# Reshaping an antibody Fv against a DUF2795 protein

The target is a DUF2795 domain-containing protein from Burkholderiaceae: MTASGIPGESIDLQIADVLSEVQFPTNKDALVDAAREAGASNEVLAMLDGMPEQDYIDIESVTRLIGGSFSPGLGI

The starting Fv, with VH and VL each numbered sequentially, is: VH: QVQLVQSGAEVKKPGASVKVSCKASGYDIDYAIMHWVRQAPGQGLEWMGETIVFYGKTTYNEKFKGKATMTRDTSTSTAYMELSSLRSEDTAVYYCTIEIYSPVYNTYWGQGTLVTVSS VL: DIVMTQTPLSLSVTPGQPASISCRSSQSLELPGLDILLEWYLQKPGQSPKLLIYKVSNRASGVPDRFSGSGSGTGFTLKISRVEAEDVGVYYCFQLMFSPLTFGGGTKLEIK

Backbone model:
């Protein structure tokens, strides 16, 4: 289950969507700014802001860190 | 540079516990994901679980819940895996491995720790 | 659990000849907006596994360009354009998309 706005949508899929136009590598502050500009929810913004201060090389470096082992779009 | 050094081989009797350590150098593990992987003699690789080190969050393969406990100590750059209630089928080489993303993606593996359980 | 099925279980290759190893997942590894986290490892005799390929087709640092990966959906392939003696060992595919993370059963490559 992967569509935005469906109950249980994975937070990782939401993050991939809001960061789709970001150029990598980049840093945490730039990711938070880009996500805010793309209309990310407060939950997504808080998760991004809570990440370690380092350069991120791609979207997967973000989603793996936040989600660890991916849980298919069933989480709340 | 990035190097993982594991504790030495262990011989245990059934019912005992063992704690394997994995010390990282050349990389700040706070930015990494640590995994534990086992390989029984003559068998393939089997993923046991992962720890997102920054948050201290561990996700276990359900097969190993209750058997394995994964912890870390960032101040010493060391991860640990404890196996409890050992049985002969727990005999295997246990690897720690680190998943890193910056500056480029790679994984690095410890040398493995043989745990032998025999009566 | 996602089952990763490798074929063949073993192969014996004359040096200088190509080799191809297949890995099939029991469900698609694709998710919208994400690259497929599918890796290939080589475990040489007596050694720890070493990363060859990540995200289906990217070579890890220091891996010779005779190694290449491809695939999508449920089907993935590792190719070695010209097998060398140092390529002997067991090859594993590994998926990191869905928990639990799972390895393929392995493919043993030998020189004949």
């Amino acid at each position: 289950m992967t569509a935005s706005g469906i109950p249980g949508e994975s937070i990782d899929l939401q993050i991939a969507d809001v960061l789709s136009e970001v150029q990598f590598p980049t840093n945490k502050d730039a990711l938070v700014d880009a996500a805010r500009e793309a209309g990310a929810s407060n939950e997504v913004l808080a998760m991004l802001d809570g990440m370690p201060e380092q350069d991120y090389i791609d979207i997967e470096s973000v989603t793996r860190l936040i989600g660890g082992s991916f849980s298919p779009g069933l989480g709340i | 540079q990035v190097q993982l050094v594991q504790s030495g081989a262990e011989v245990k009797k059934p019912g005992a516990s063992v704690k394997v350590s994995c010390k990282a150098s050349g990389y700040d593990i706070d930015y990494a994901i640590m995994h534990w992987v086992r390989q029984a003699p003559g068998q393939g690789l089997e993923w046991m679980g992962e720890t997102i080190v920054f948050y201290g969050k561990t996700t276990y393969n359900e097969k190993f819940k209750g058997k394995a406990t994964m912890t870390r100590d960032t101040s010493t750059s060391t991860a640990y895996m404890e196996l409890s209630s050992l049985r002969s089928e727990d005999t295997a080489v246990y690897y720690c491995t680190i998943e890193i993303y910056s500056p480029v993606y790679n994984t690095y593996w410890g040398q493995g720790t043989l745990v032998t359980v025999s009566s | 659990d996602i089952v990763m099925t490798q074929t063949p279980l073993s192969l014996s290759v004359t040096p200088g000849q190509p080799a191809s190893i297949s890995c099939r997942s029991s469900q698609s590894l694709e998710l919208p907006g994400l690259d497929i986290l599918l890796e290939w490892y080589l475990q040489k005799p007596g050694q720890s596994p070493k990363l060859l390929i990540y995200k289906v087709s990217n070579r890890a640092s220091g891996v010779p360009d005779r190694f290449s990966g491809s695939g999508s959906g449920t089907g993935f392939t590792l190719k070695i354009s010209r097998v060398e003696a140092e390529d002997v060992g067991v090859y594993y595919c590994f998926q990191l998309m869905f928990s639990p993370l799972t390895f393929g059963g392995g493919t043993k490559l030998e020189i004949k």

All structures and binding effects here come from computation, not measurement.

## VH CDR2 and the VL loops

Step 1 makes VH p.Tyr55Phe, and predicted binding is better than at the start. Tyr55 hydrogen-bonds to the backbone of target Gly50, whereas Phe55 rests against target Gly50 and Ile66. Nonpolar contact apparently makes up for the lost bond. This variant becomes the working design.

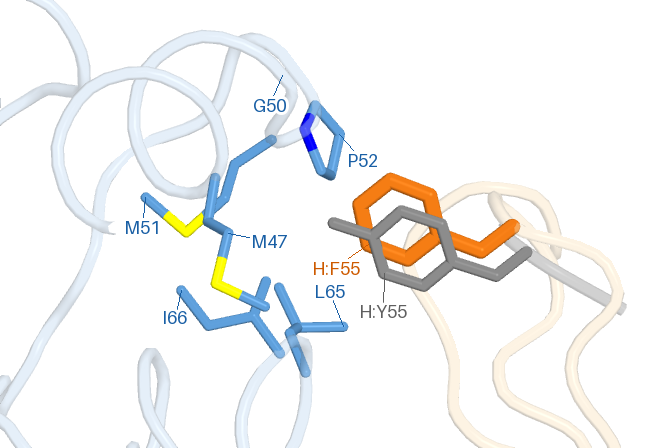
VH p.Tyr55Phe near target Gly50 and Ile66, with the old side chain gray, the new one orange and target residues blue. In every panel, a dashed line is a polar contact in that particular model; only those that persist from model to model count as bonds in the text.

Step 2 combines VL p.Gly33Leu, p.Asp35Ser and p.Leu101Phe. This mutant should bind more avidly than the working design. Leu33 covers target Ala16 and Asp17, where glycine offers little. Ser35 keeps a backbone hydrogen bond to target Glu60 and replaces a clash of negative charges with another hydrogen bond. Phe101 lies against target Arg64, which leucine only grazes. Added packing and relief of repulsion could both contribute, and all three mutations carry forward.

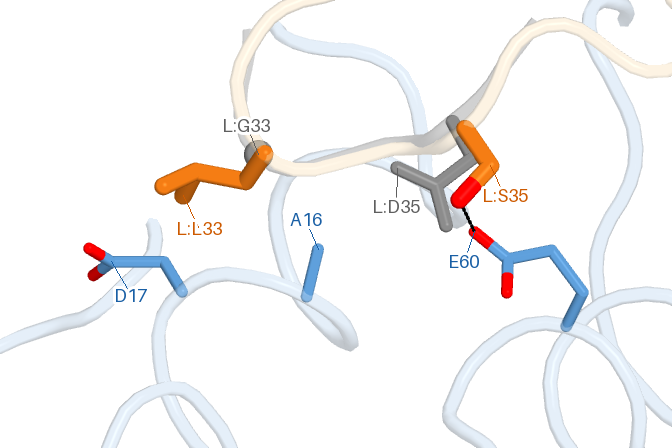
VL p.Gly33Leu and p.Asp35Ser with target Ala16, Asp17 and Glu60.

In step 3, with VH p.Glu50Ser, VH p.Ile52Trp and VL p.Ser35Arg, the binder is predicted to hold the target far less firmly. Trp52 gains a hydrogen bond to the backbone of target Arg64, and Arg35 forms salt bridges with target Asp58 and Glu60. However, the salt bridge from VH Glu50 to target Arg64 disappears, and the binder shifts position. That lost charge pair may outweigh the gains, though its effect is not isolated. The set is dropped.

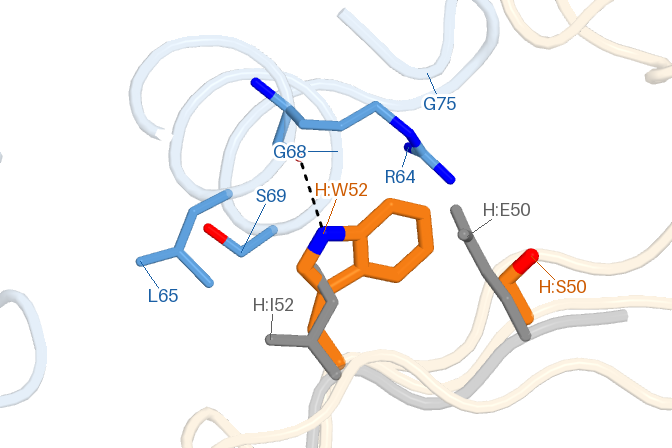
VH p.Ile52Trp and p.Glu50Ser with target Arg64, Leu65, Gly68 and Ser69.

Step 4 compares VL p.Leu34Ile with the working design, and computed binding is about equal. Both isomers touch target Asp12 and Ala16. Isoleucine also reaches target Glu60, where VL Ser35 gains packing and VL Lys55 loses it. Contact seems merely redistributed, and leucine stays.

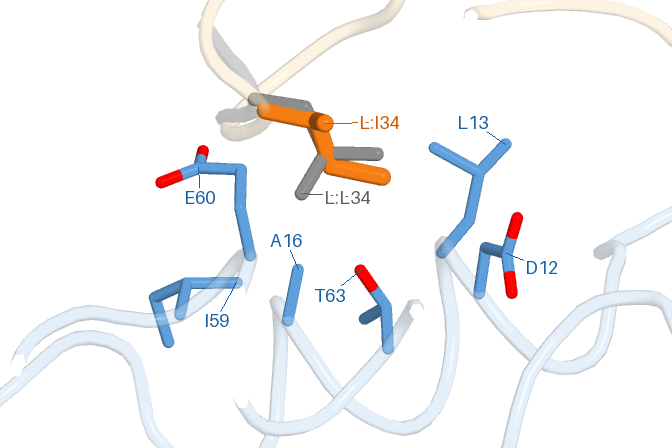
VL p.Leu34Ile among target Asp12, Ala16 and Glu60.

The step 5 mutant, VL p.Leu96Ile, should bind much as the working design does. Leucine sits against target Arg64, while isoleucine hardly reaches it, suggesting that this particular contact contributes little. The mutation is not kept.

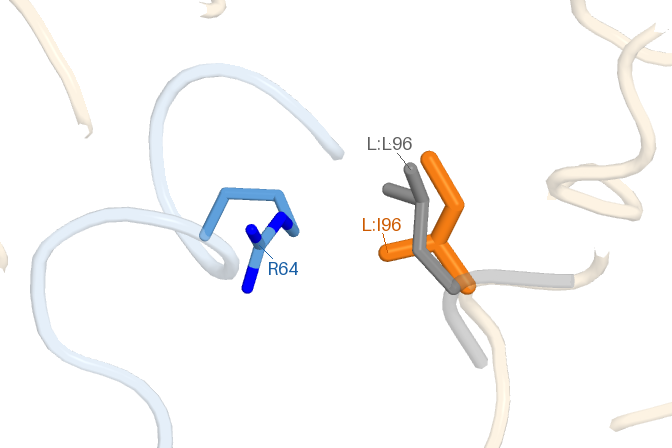
VL p.Leu96Ile beside target Arg64.

## The VH loops and VL CDR1 and CDR3

With VH p.Tyr31Ile, VH p.Tyr101Trp and VL p.Phe101Ile in step 6, the modelled grip is about as firm as before. Ile31 preserves contact with target Pro52 and Gln54, and Trp101 adds target Asp58 to the surface that tyrosine covers. VL Ile101 largely gives up the ring's contact with target Arg64. Gains and losses may cancel, or each may be small. The working design stands.

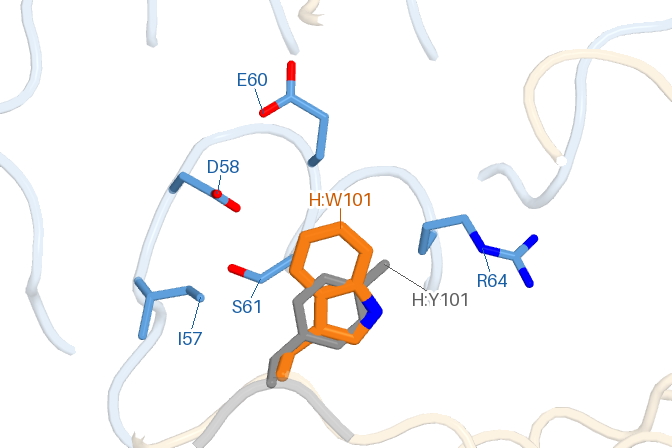
VH p.Tyr101Trp with target Ile57, Asp58, Glu60, Ser61 and Arg64.

Step 7 reverses the first mutation with VH p.Phe55Tyr, and predicted binding is roughly equivalent. Tyrosine regains its hydrogen bond to the backbone of target Gly50, and now also touches target Ile66 and Phe70. Phenylalanine stays, but its earlier advantage appears to depend on the surrounding design.

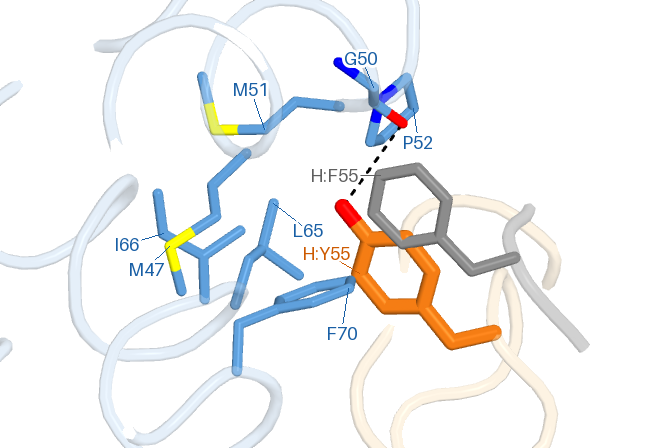
VH p.Phe55Tyr near target Gly50, Ile66 and Phe70.

Step 8 introduces VL p.Pro32Ala, which should leave affinity about where it is. Proline leans on target Leu13, and the smaller alanine only brushes it, so this contact looks dispensable. Proline is retained.

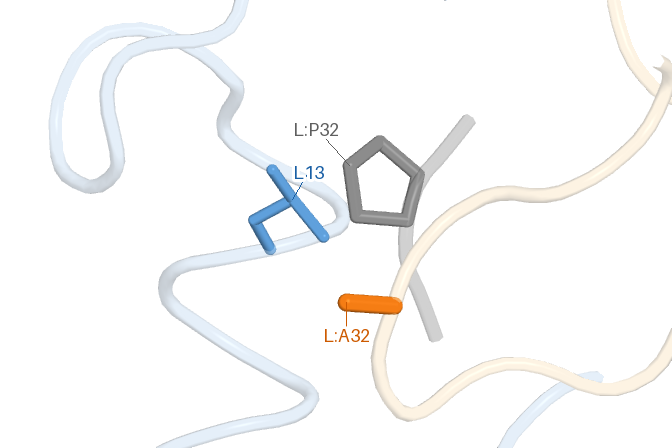
VL p.Pro32Ala beside target Leu13.

With VH p.Tyr31Gln in step 9, the binder is expected to hold on about as firmly. Glutamine keeps tyrosine's contact with target Gln54 but loses target Pro52. An aromatic ring seems unnecessary here, although the mutation is not adopted.

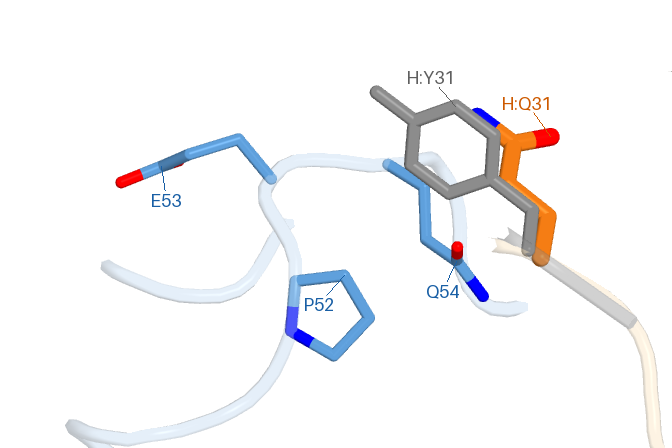
VH p.Tyr31Gln with target Pro52, Glu53 and Gln54.

Step 10 brings together VH p.Tyr31Leu, VH p.Tyr101Thr and VL p.Leu31Tyr, and computed binding improves. VH Leu31 still meets target Pro52 and Gln54. Thr101 keeps target Ile57 and Ser61 while letting go of Glu60 and Arg64. VL Tyr31 retains target Leu13, adds target Asp12 and hydrogen-bonds to target Ser10. That polar contact, impossible for a leucine side chain, is a plausible source of the gain, but no variant tests it alone. All three mutations enter the working design.

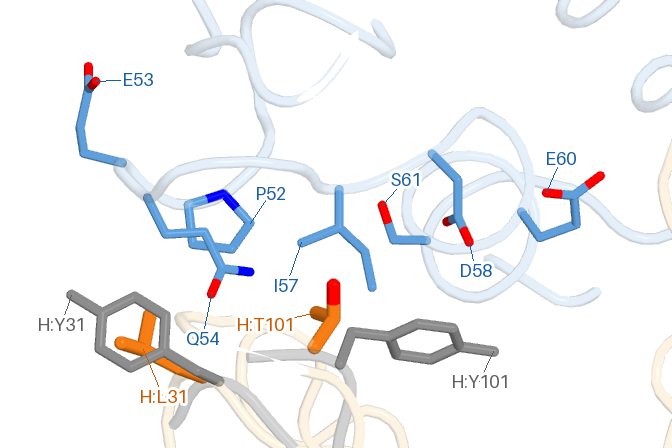
VH p.Tyr101Thr and p.Tyr31Leu with target Pro52, Gln54, Ile57 and Ser61.

## Around VH CDR3

The step 11 mutant carries VH p.Phe54Met, p.Thr59Tyr and p.Thr101Lys, and should bind far less avidly than the working design. Lys101 loses threonine's contact with target Ile57 and puts a positive charge beside target Arg64. Met54 keeps target Pro52 but loses target Met51, while Tyr59 picks up target Leu74. Repulsion and the missing aromatic ring are both likely costs. None is kept.

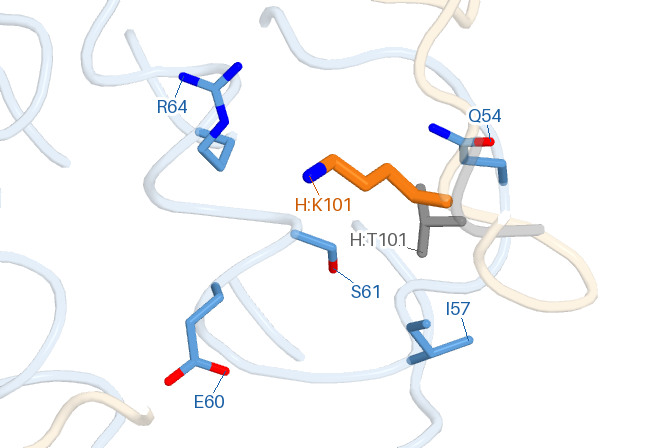
VH p.Thr101Lys near target Ile57, Ser61 and Arg64.

With VH p.Ile100Thr, VH p.Thr101Val and VL p.Ser99Leu in step 12, the predicted hold is essentially unchanged. Valine, similar in shape to threonine, touches the same target Ile57 and Ser61, so the hydroxyl is probably not essential. Neither residue at VH 100 makes lasting contact, and VL 99 loses only a glancing touch on target Phe70. The working design stays.

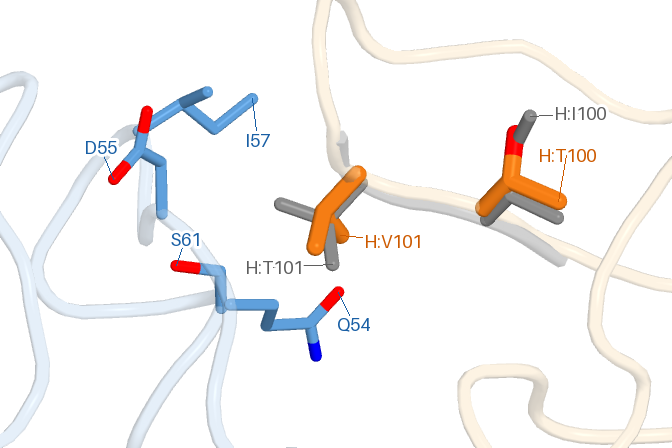
VH p.Thr101Val and p.Ile100Thr with target Gln54, Asp55, Ile57 and Ser61.

## VH CDR2 and VL CDR1

Step 13 tests VH p.Phe55Val, VH p.Thr59Gln and VL p.Leu37Lys, and modelled binding is far worse. Val55 loses the ring's contacts with target Gly50, Ile66 and Leu74, and Gln59 finds no stable partner. Lys37 still touches target Glu60, but trades leucine's packing against target Arg64 for a like charge nearby. The binder also shifts. Lost hydrophobic contact and repulsion could each explain the decline, and the set is discarded.

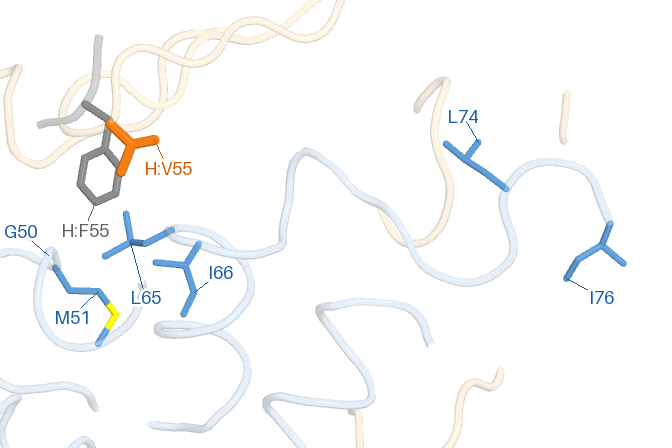
VH p.Phe55Val with target Gly50, Leu65, Ile66 and Leu74.

Step 14 makes VH p.Phe55Arg, VL p.Leu33Ser and VL p.Phe98Val, a combination that should bind less avidly. Arg55 exchanges the ring's packing for a hydrogen bond to the backbone of target Leu65. Ser33 gives up most of leucine's coverage of target Leu13, Ala16 and Asp17, and VL Tyr31 loses its bond to target Ser10. Val98 gains contact with target Phe70, Ser71 and Pro72, apparently too little to compensate. These mutations are left behind.

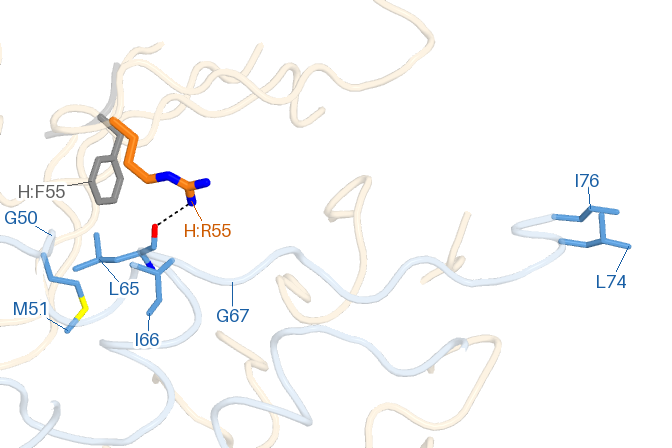
VH p.Phe55Arg near target Gly50, Leu65, Ile66 and Leu74.

With VH p.Ile52Val, VL p.Leu34Glu and VL p.Leu37Arg in step 15, the binder is expected to hold less firmly. Val52 preserves contact with target Leu65. Glu34 hydrogen-bonds to target Thr63, but leaves target Ala16 and Ile59 and sits near the acidic target Asp12 and Glu60. Arg37 keeps leucine's contacts while bringing positive charge close to target Arg64. Like charges are the most evident explanation, and the working design is unchanged.

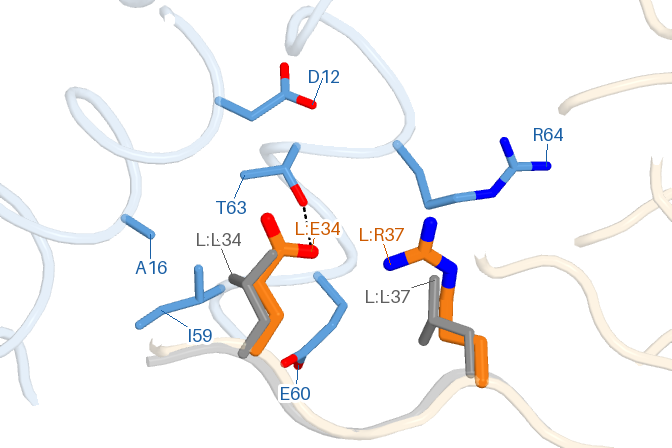
VL p.Leu34Glu and p.Leu37Arg with target Asp12, Glu60, Thr63 and Arg64.

Step 16 sets VH p.Leu31Val, VH p.Phe54Val and VL p.Ser35Arg against the working design, and predicted binding is worse. Both valines keep target Pro52, but Val31 loses target Gln54 and Val54 loses target Met51. Arg35 again pairs with target Asp58 and Glu60, yet the binder shifts and VL Lys55 loses its own salt bridge to Glu60. Arginine may be competing for a charge that already has a partner. The set is not kept.

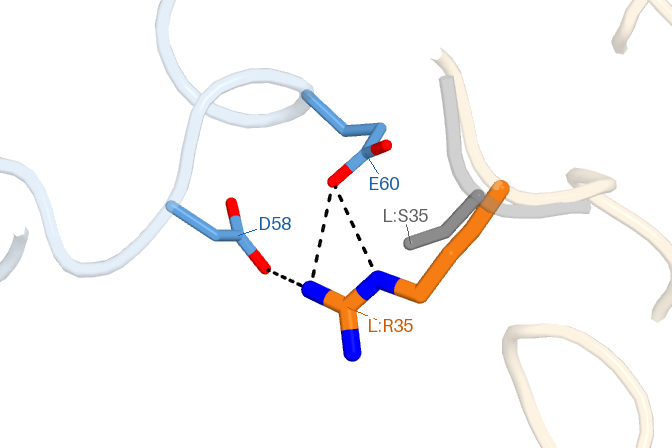
VL p.Ser35Arg with target Asp58 and Glu60.

## The whole interface

The best design is the one from step 10, predicted to bind far better than the start. It carries VH p.Tyr31Leu, p.Tyr55Phe and p.Tyr101Thr, together with VL p.Leu31Tyr, p.Gly33Leu, p.Asp35Ser and p.Leu101Phe.

Its sequence is: VH: QVQLVQSGAEVKKPGASVKVSCKASGYDIDLAIMHWVRQAPGQGLEWMGETIVFFGKTTYNEKFKGKATMTRDTSTSTAYMELSSLRSEDTAVYYCTIEITSPVYNTYWGQGTLVTVSS VL: DIVMTQTPLSLSVTPGQPASISCRSSQSLEYPLLSILLEWYLQKPGQSPKLLIYKVSNRASGVPDRFSGSGSGTGFTLKISRVEAEDVGVYYCFQLMFSPFTFGGGTKLEIK

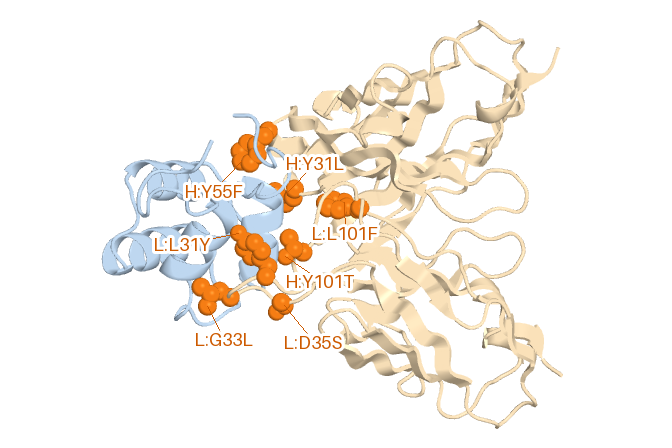
The final complex, with the target pale blue, the binder pale orange and side chains that differ from the start as orange spheres.

The predictions favor matched charges around the target's Glu60 and Arg64. VH Glu50 and Glu99 pair with target Arg64, flanked by nonpolar VL Leu37 and Phe101. VL Lys55 pairs with target Asp58 and Glu60, supported by a small, neutral hydrogen-bonding residue at VL 35.

They also favor aromatic rings at VH 54 and 55, against target Gly50 to Pro52 and Ile66. Aliphatic side chains at VL 33 and 34 suit the surface around target Ala16, and tyrosine at VL 31 reaches target Ser10. VH 31 and 101 tolerate varied uncharged residues.

The predictions disfavor designs that put positive charge at VH 101 or VL 35 or 37, place acids at VL 34 or 35, remove VH Glu50, or lose the rings at VH 54 and 55. These warnings come from combined mutations, so each individual cost remains an inference.